Biochemist: A tryptophan on a strand lies amid the helices and loops of this site, on a SinR-like protein from Enterobacterales. The binder is a nanobody, numbered sequentially.

Target: MARYIITYDLVNRKDYGPLIERIKKYRKWAHPLESVWIVMTDDSATKIRDDLKNCLDNDDKVLVMKTTQGASWSGLNNNVSEWIKNNPAS

Starting nanobody: QVQLQESGGGLVQAGGSLRLSCAASGTIDRIDRMGWYRQAPGKERELVAGILSSGYANYADSVKGRFTISRDNAKNTVYLQMNSLKPEDTAVYYCAVSLKDGYGTSEDFDYWGQGTQVTVSS

Predicted starting complex, target first:
């Protein structure tokens, strides 16, 4: 499994429910920041992006990036912090 | 506050079936994920099955093809149909729910039931 950051800018007020639902279909995810998610999956970054695009409008922006091991953070909820420690990039 | 009421556990012979139910009450409009966990004596609690509000379900490999999770969103109730039961399925089964949104993870569940015993005799 690889670890990916997913981040997005959604233009205009929209129902984000379908996008959030799609992300939650990954068995391993964390939601550290309002528009930032972390997932663990065997899917490629391209496949993740394609699946998420089905929930987005043409003017929405999404970035999917595979992470390396190094991570540092401040101000995250304890549950999210522990999840990141327990789900390292490999 | 969400309260979870489990039912349907009991003693059954190997090869038999049971159906577990878990009804959620209280401030239920924010329920998101529902699931079943189990814990056998001397073992760690493990996920058996989970289900999203959309009906998307996932299963532990040890129960695929034998167990089916479902939910009734109108009743805020999750079910676990357990067929072809084996002695290895003997455990306390727990209902769990998570609430929508907030800064959390796939492994966080906000409310847990007290558990219902399932015993499968050979």
């Amino acid at each position: 499994m690889a670890r990916y950051i997913i981040t997005y800018d959604l233009v205009n007020r929209k129902d984000y429910g379908p996008l959030i639902e799609r992300i939650k279909k990954y068995r391993k995810w964390a939601h550290p920041l309002e528009s930032v998610w972390i997932v663990m999956t065997d899917d490629s970054a391209t496949k993740i992006r394609d699946d998420l695009k089905n929930c987005l409008d043409n003017d929405d922006k999404v970035l999917v990036m595979k992470t390396t091991q190094g991570a540092s953070w401040s101000g995250l909820n304890n549950n999210v912090s522990e999840w990141i420690k327990n789900n390292p990039a490999s | 506050q969400v309260q979870l009421q489990e039912s349907g556990g009991g003693l059954v012979q190997a090869g038999g079936s049971l159906r577990l139910s878990c009804a959620a009450s209280g401030t239920i409009d924010r329920i998101d994920r529902m699931g079943w966990y189990r814990q056998a004596p001397g073992k760690e609690r493990e996920l058996v099955a989970g289900i999203l509000s959309s009906g998307y379900a996932n299963y532990a490999d040890s129960v695929k093809g034998r167990f089916t999770i479902s939910r009734d969103n109108a009743k805020n109730t999750v079910y676990l149909q357990m067929n072809s039961l084996k002695p290895e399925d003997t455990a306390v089964y727990y209902c769990a729910v998570s609430l929508k949104d907030g800064y959390g993870t796939s492994e966080d569940f906000d409310y847990w039931g007290q558990g219902t015993q399932v015993t499968v005799s050979s």

Structural biologist: That is the target's W29, which meets the binder's CDR1 and CDR3. All structures and binding effects here are predictions and may be mistaken.

Biochemist: What does L52→Y/T105→D do?

Structural biologist: Predicted affinity falls sharply. The binder's L52, in CDR2, rests against the target's helical E21 and K24, while its T105, in CDR3, nestles against target A30, V80 and W83. The variant has no reliable placement. Aspartate may suit that nonpolar patch poorly.

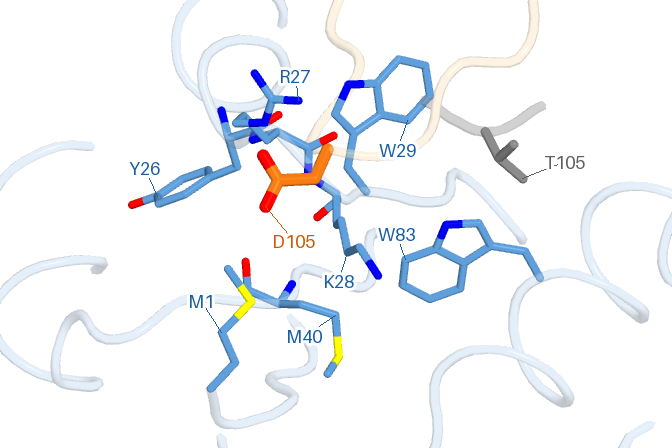
T105→D overlaid on the earlier pose near target W29 and W83, with the old side chain gray, the new orange and target residues blue. The close-ups each come from a single predicted structure, whose polar contacts are dashed; a bond that most other predictions lack is treated as absent in the text.

Biochemist: And L52→I/T105→Y?

Structural biologist: A large predicted loss. Isoleucine only grazes target E21 and K24. Tyrosine keeps target A30 and W83 but trades V80 for N79, and the binder's Y103 loses its backbone hydrogen bond to target N77. The ring may crowd CDR3.

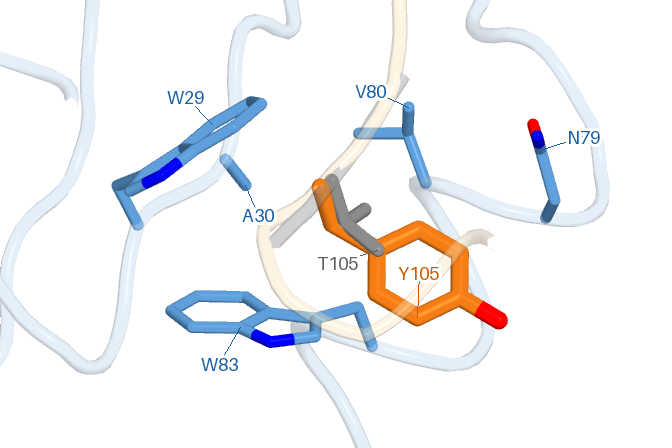
T105→Y beside target A30, N79, V80 and W83.

Biochemist: What about Y56→H/T105→W?

Structural biologist: It is predicted to be very harmful, and no dependable pose emerges. Histidine replaces a CDR2 ring lying against target K25, and tryptophan may be too bulky for threonine's niche.

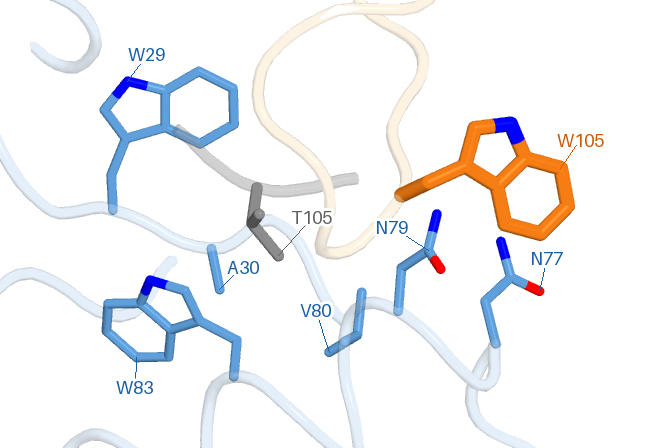
T105→W overlaid on the earlier pose near target A30, V80 and W83.

Biochemist: G104→T/S106→M, both in CDR3?

Structural biologist: A much poorer predicted binder, with no settled pose. In the baseline, these residues bond backbone to backbone with target H31 and W29, respectively. Serine's hydroxyl also bonds to the backbone of target R27 and W29, which methionine cannot imitate.

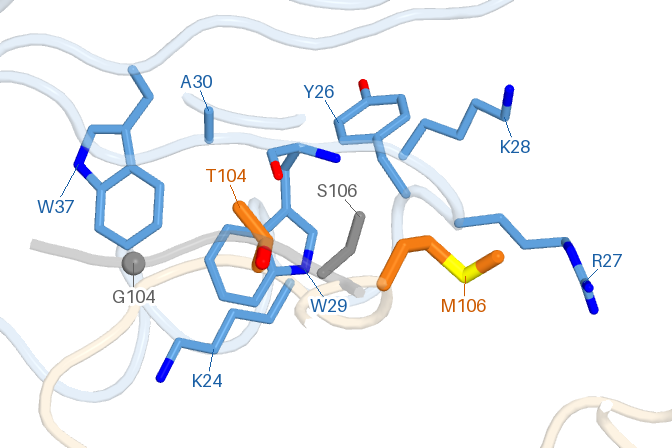
G104→T/S106→M overlaid on the earlier pose near target R27, K28, W29 and A30.

Biochemist: How does Y56→Q/G102→F fare?

Structural biologist: It is expected to hurt badly. Glutamine still touches target K25, and phenylalanine keeps CDR3's backbone bond to target H31. The binder's L52 and Y103 lose contact with target E21 and P32, respectively, but that hardly explains so large a drop.

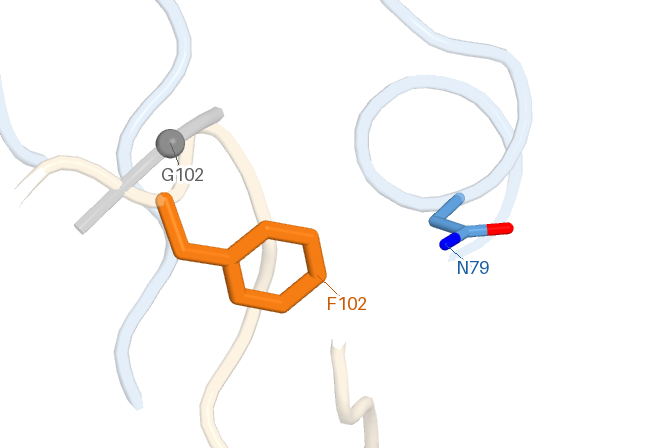
G102→F near target N79.

Biochemist: D32→V/T105→I?

Structural biologist: Predicted affinity drops steeply, and the pose is uncertain. Valine removes the salt bridge from CDR1's D32 to target K24, while isoleucine swaps threonine's hydroxyl for extra bulk. Either could matter.

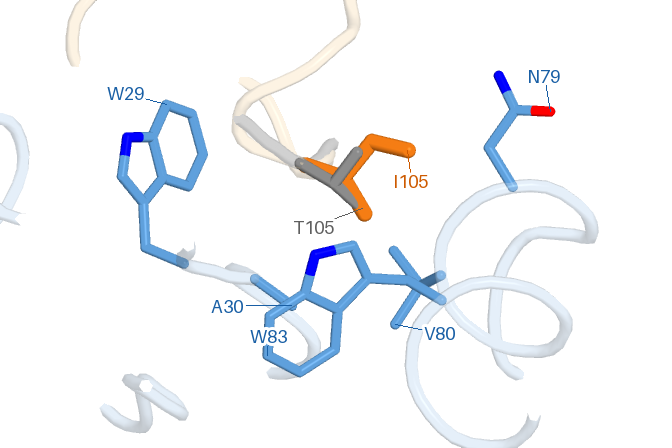
T105→I beside target A30, V80 and W83.

Biochemist: Then D32→L/N58→D?

Structural biologist: Another heavy predicted loss, without a trustworthy pose. The binder's N58, in CDR2, only brushes target R27, so losing the salt bridge to target K24 is a plausible cause, though unproven.

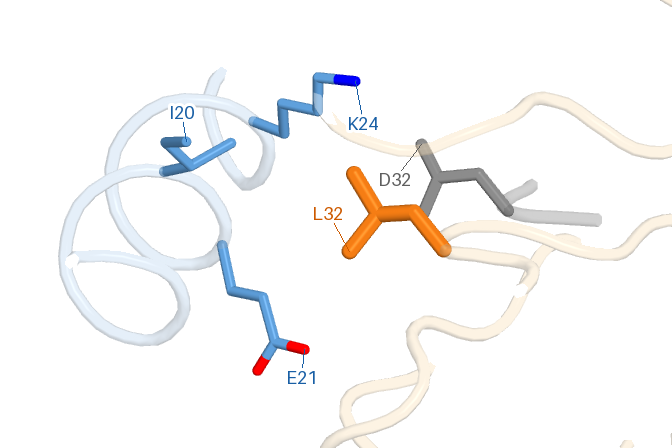
D32→L near target I20, E21 and K24.

Biochemist: What happens with L52→I/Y103→G?

Structural biologist: The pair is predicted to be very harmful. The binder's Y103 spreads across the target loop from H31 to E34, whereas glycine merely skims target N79. Isoleucine makes only faint contact with the target helix, and the nanobody shifts, perhaps for want of the ring's support.

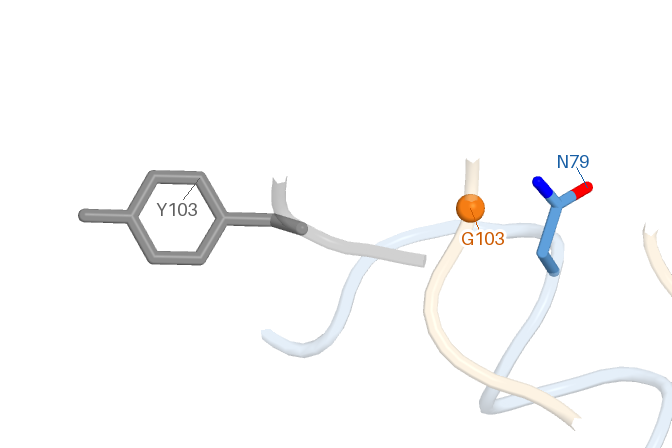
Y103→G near target N79, with the old binder overlaid on the new pose.

Biochemist: And L52→T/D108→E?

Structural biologist: A large predicted gain, making this the baseline. Threonine stays against target K24 and hydrogen-bonds to E21, as leucine cannot. In CDR3, glutamate adds a hydrogen bond to target N79, which aspartate only touches, probably through its longer reach. The binder's S53 backbone also bonds to target E21, and its R33 and framework L47 meet target K24 and R27, respectively. The substitutions' shares cannot be separated.

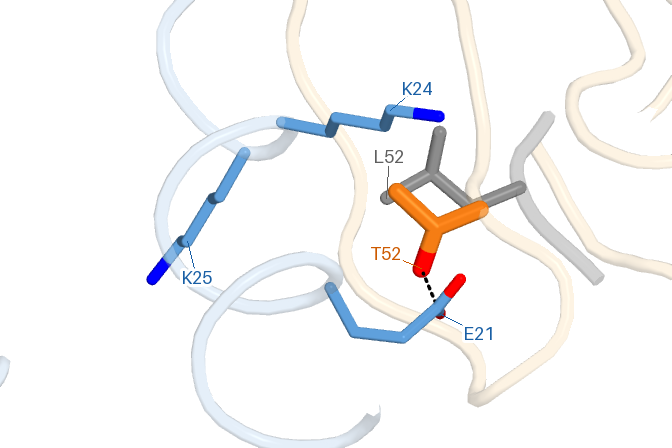
L52→T beside target E21, K24 and K25.

Biochemist: N58→F/S98→D?

Structural biologist: Predicted affinity falls a long way. The binder's N58 now lies against target R27, and phenylalanine gives that up. Aspartate, at a previously non-contacting CDR3 position, just grazes target K24 and W29. The nanobody shifts, forming new hydrogen bonds but losing its R33 and L47 contacts with target K24 and R27.

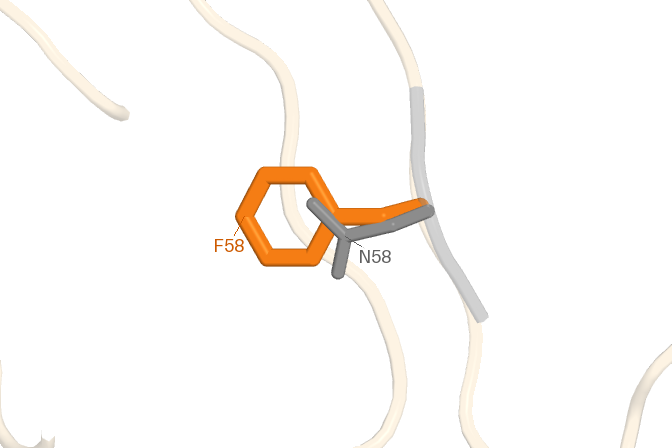
N58→F with the old binder overlaid on the new pose and no target residue near enough to draw.

Biochemist: What about N58→F/T105→V?

Structural biologist: A far poorer predicted binder, which cannot be placed reliably. Valine matches threonine's shape but lacks its hydroxyl. That may matter, but phenylalanine, replacing the asparagine beside target R27, is equally suspect.

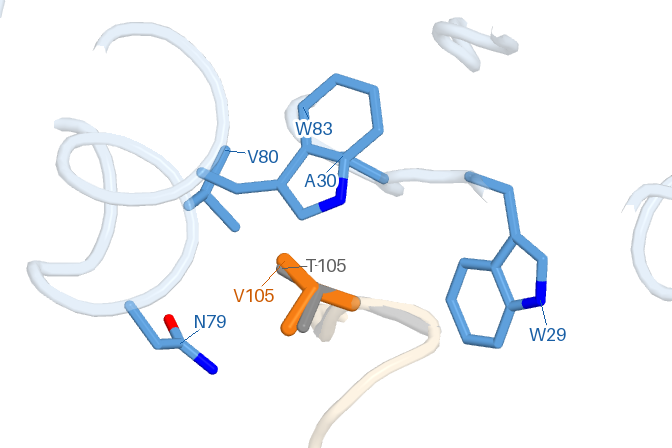
T105→V beside target A30, V80 and W83.

Biochemist: Y59→H/G102→A?

Structural biologist: This is expected to help, and both substitutions carry forward. Position 59, in CDR2, and position 102 give up backbone bonds to target R27 and H31, respectively, keeping only light contact. However, the binder's N58 now hydrogen-bonds to target R27 and the K25 backbone, and its L47 gains a backbone bond with R27. The benefit may be indirect.

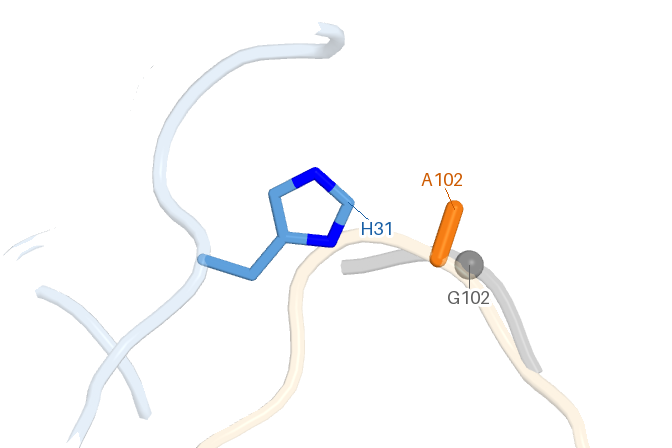
G102→A beside target H31.

Biochemist: How about A57→F/G104→R?

Structural biologist: Predicted affinity rises, so this becomes the baseline. Position 57, in CDR2, goes from brushing target K25 to a backbone hydrogen bond with it. Arginine preserves glycine's backbone bond to target H31, although the binder's E107 loses some contact with target W83. Neither side chain's contacts explain the gain, but glycine is evidently dispensable at 104.

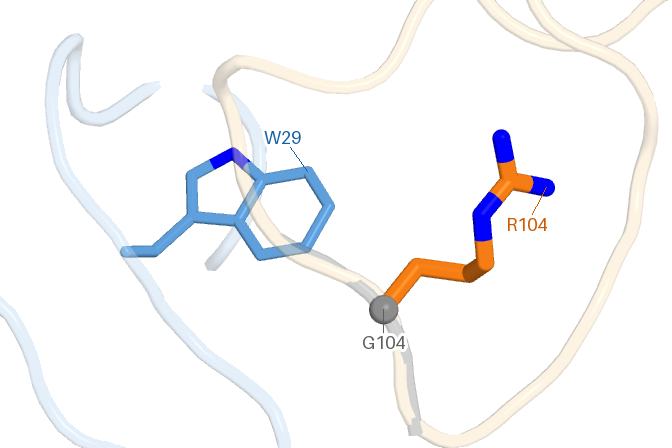
G104→R near target W29.

Biochemist: G55→L/N58→R?

Structural biologist: It is predicted to be very harmful. Leucine loses glycine's faint CDR2 contact with target E21. Arginine keeps the bond to the target's K25 backbone but not to R27, possibly because like charges repel. The binder's L47 also leaves R27, and its R33 leaves target K24.

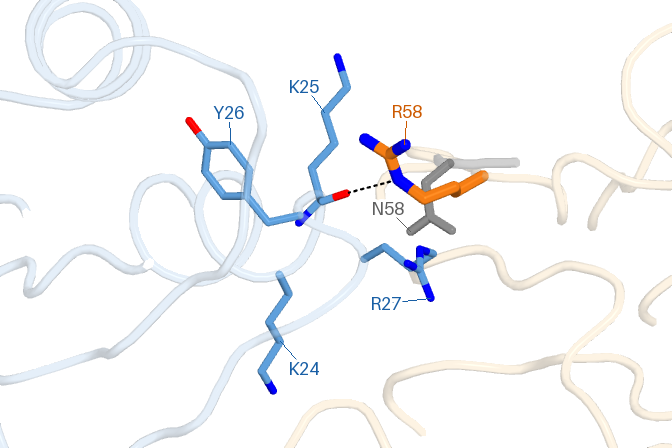
N58→R beside target K24, K25, Y26 and R27.

Biochemist: And Y103→F/S106→Y?

Structural biologist: A large predicted loss, with no credible pose. Phenylalanine retains the ring that covers target H31, L33 and E34. Tyrosine seems the likelier problem, putting bulk where serine fits closely against the target's K28 and W29 strand.

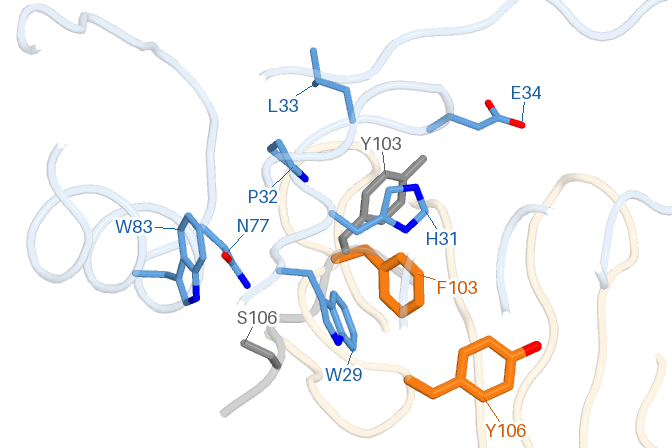
Y103→F/S106→Y near target W29, H31, L33 and E34.

Biochemist: R33→I/A102→P?

Structural biologist: It is predicted to be harmless but no improvement, so the baseline stays. In CDR1, isoleucine keeps target K24 but loses W29, which the binder's R104 now touches, perhaps compensating. Proline, like alanine, only skims target H31.

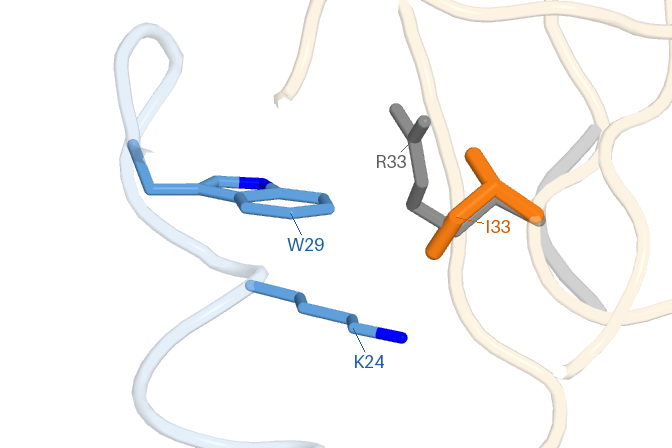
R33→I near target K24 and W29.

Biochemist: What does S54→K/A102→G do?

Structural biologist: It is expected to hurt considerably. Lysine keeps CDR2's backbone bond to target E21 but loses serine's side-chain bond, forming no salt bridge despite the opposite charge. Glycine still grazes target H31, but the binder's Y103 loses its backbone bond there, perhaps because the loop loosens.

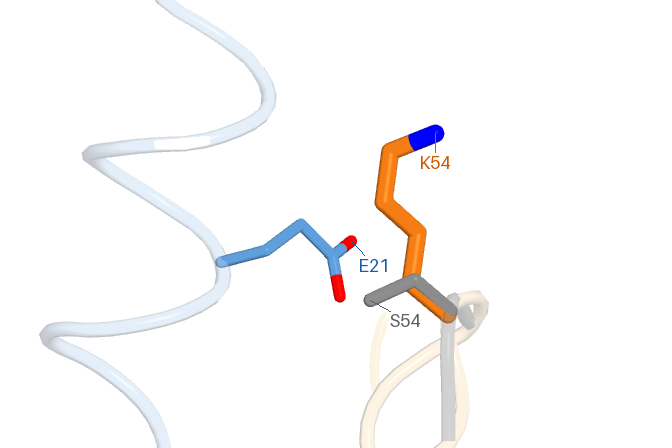
S54→K beside target E21.

Biochemist: Which design is best overall?

Structural biologist: The one carrying L52→T/A57→F/Y59→H/G102→A/G104→R/D108→E, a far better predicted binder than the start, with a confidently modelled interface.

Final nanobody: QVQLQESGGGLVQAGGSLRLSCAASGTIDRIDRMGWYRQAPGKERELVAGITSSGYFNHADSVKGRFTISRDNAKNTVYLQMNSLKPEDTAVYYCAVSLKDAYRTSEEFDYWGQGTQVTVSS

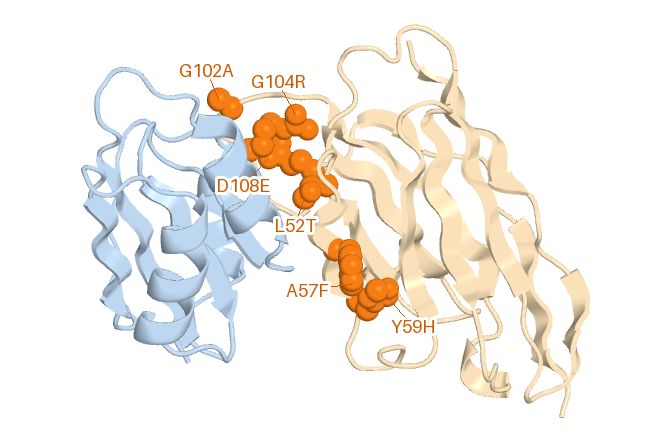
The final complex, with the target pale blue, the binder pale orange and side chains that differ from the start as orange spheres.

Biochemist: What does this target want from a binder?

Structural biologist: The predictions favor small hydroxyl side chains at binder positions 52 to 54 around target E21, aspartate at 32 for target K24, tyrosine at 56 against K25, and asparagine at 58 for R27. In CDR3, they favor Y103 over the target's H31 loop, a backbone bond from 104 to H31, threonine at 105 against A30, V80 and W83, serine at 106 along the W29 strand, and glutamate at 108 reaching N79.

Binder positions 33, 102 and 104 allow some variety. The predictions argue against bulk at 105 or 106, removing the charge at 32 or the ring at 103, and large replacements at 54 or 58. Since every variant pairs substitutions, each single-position preference remains an inference.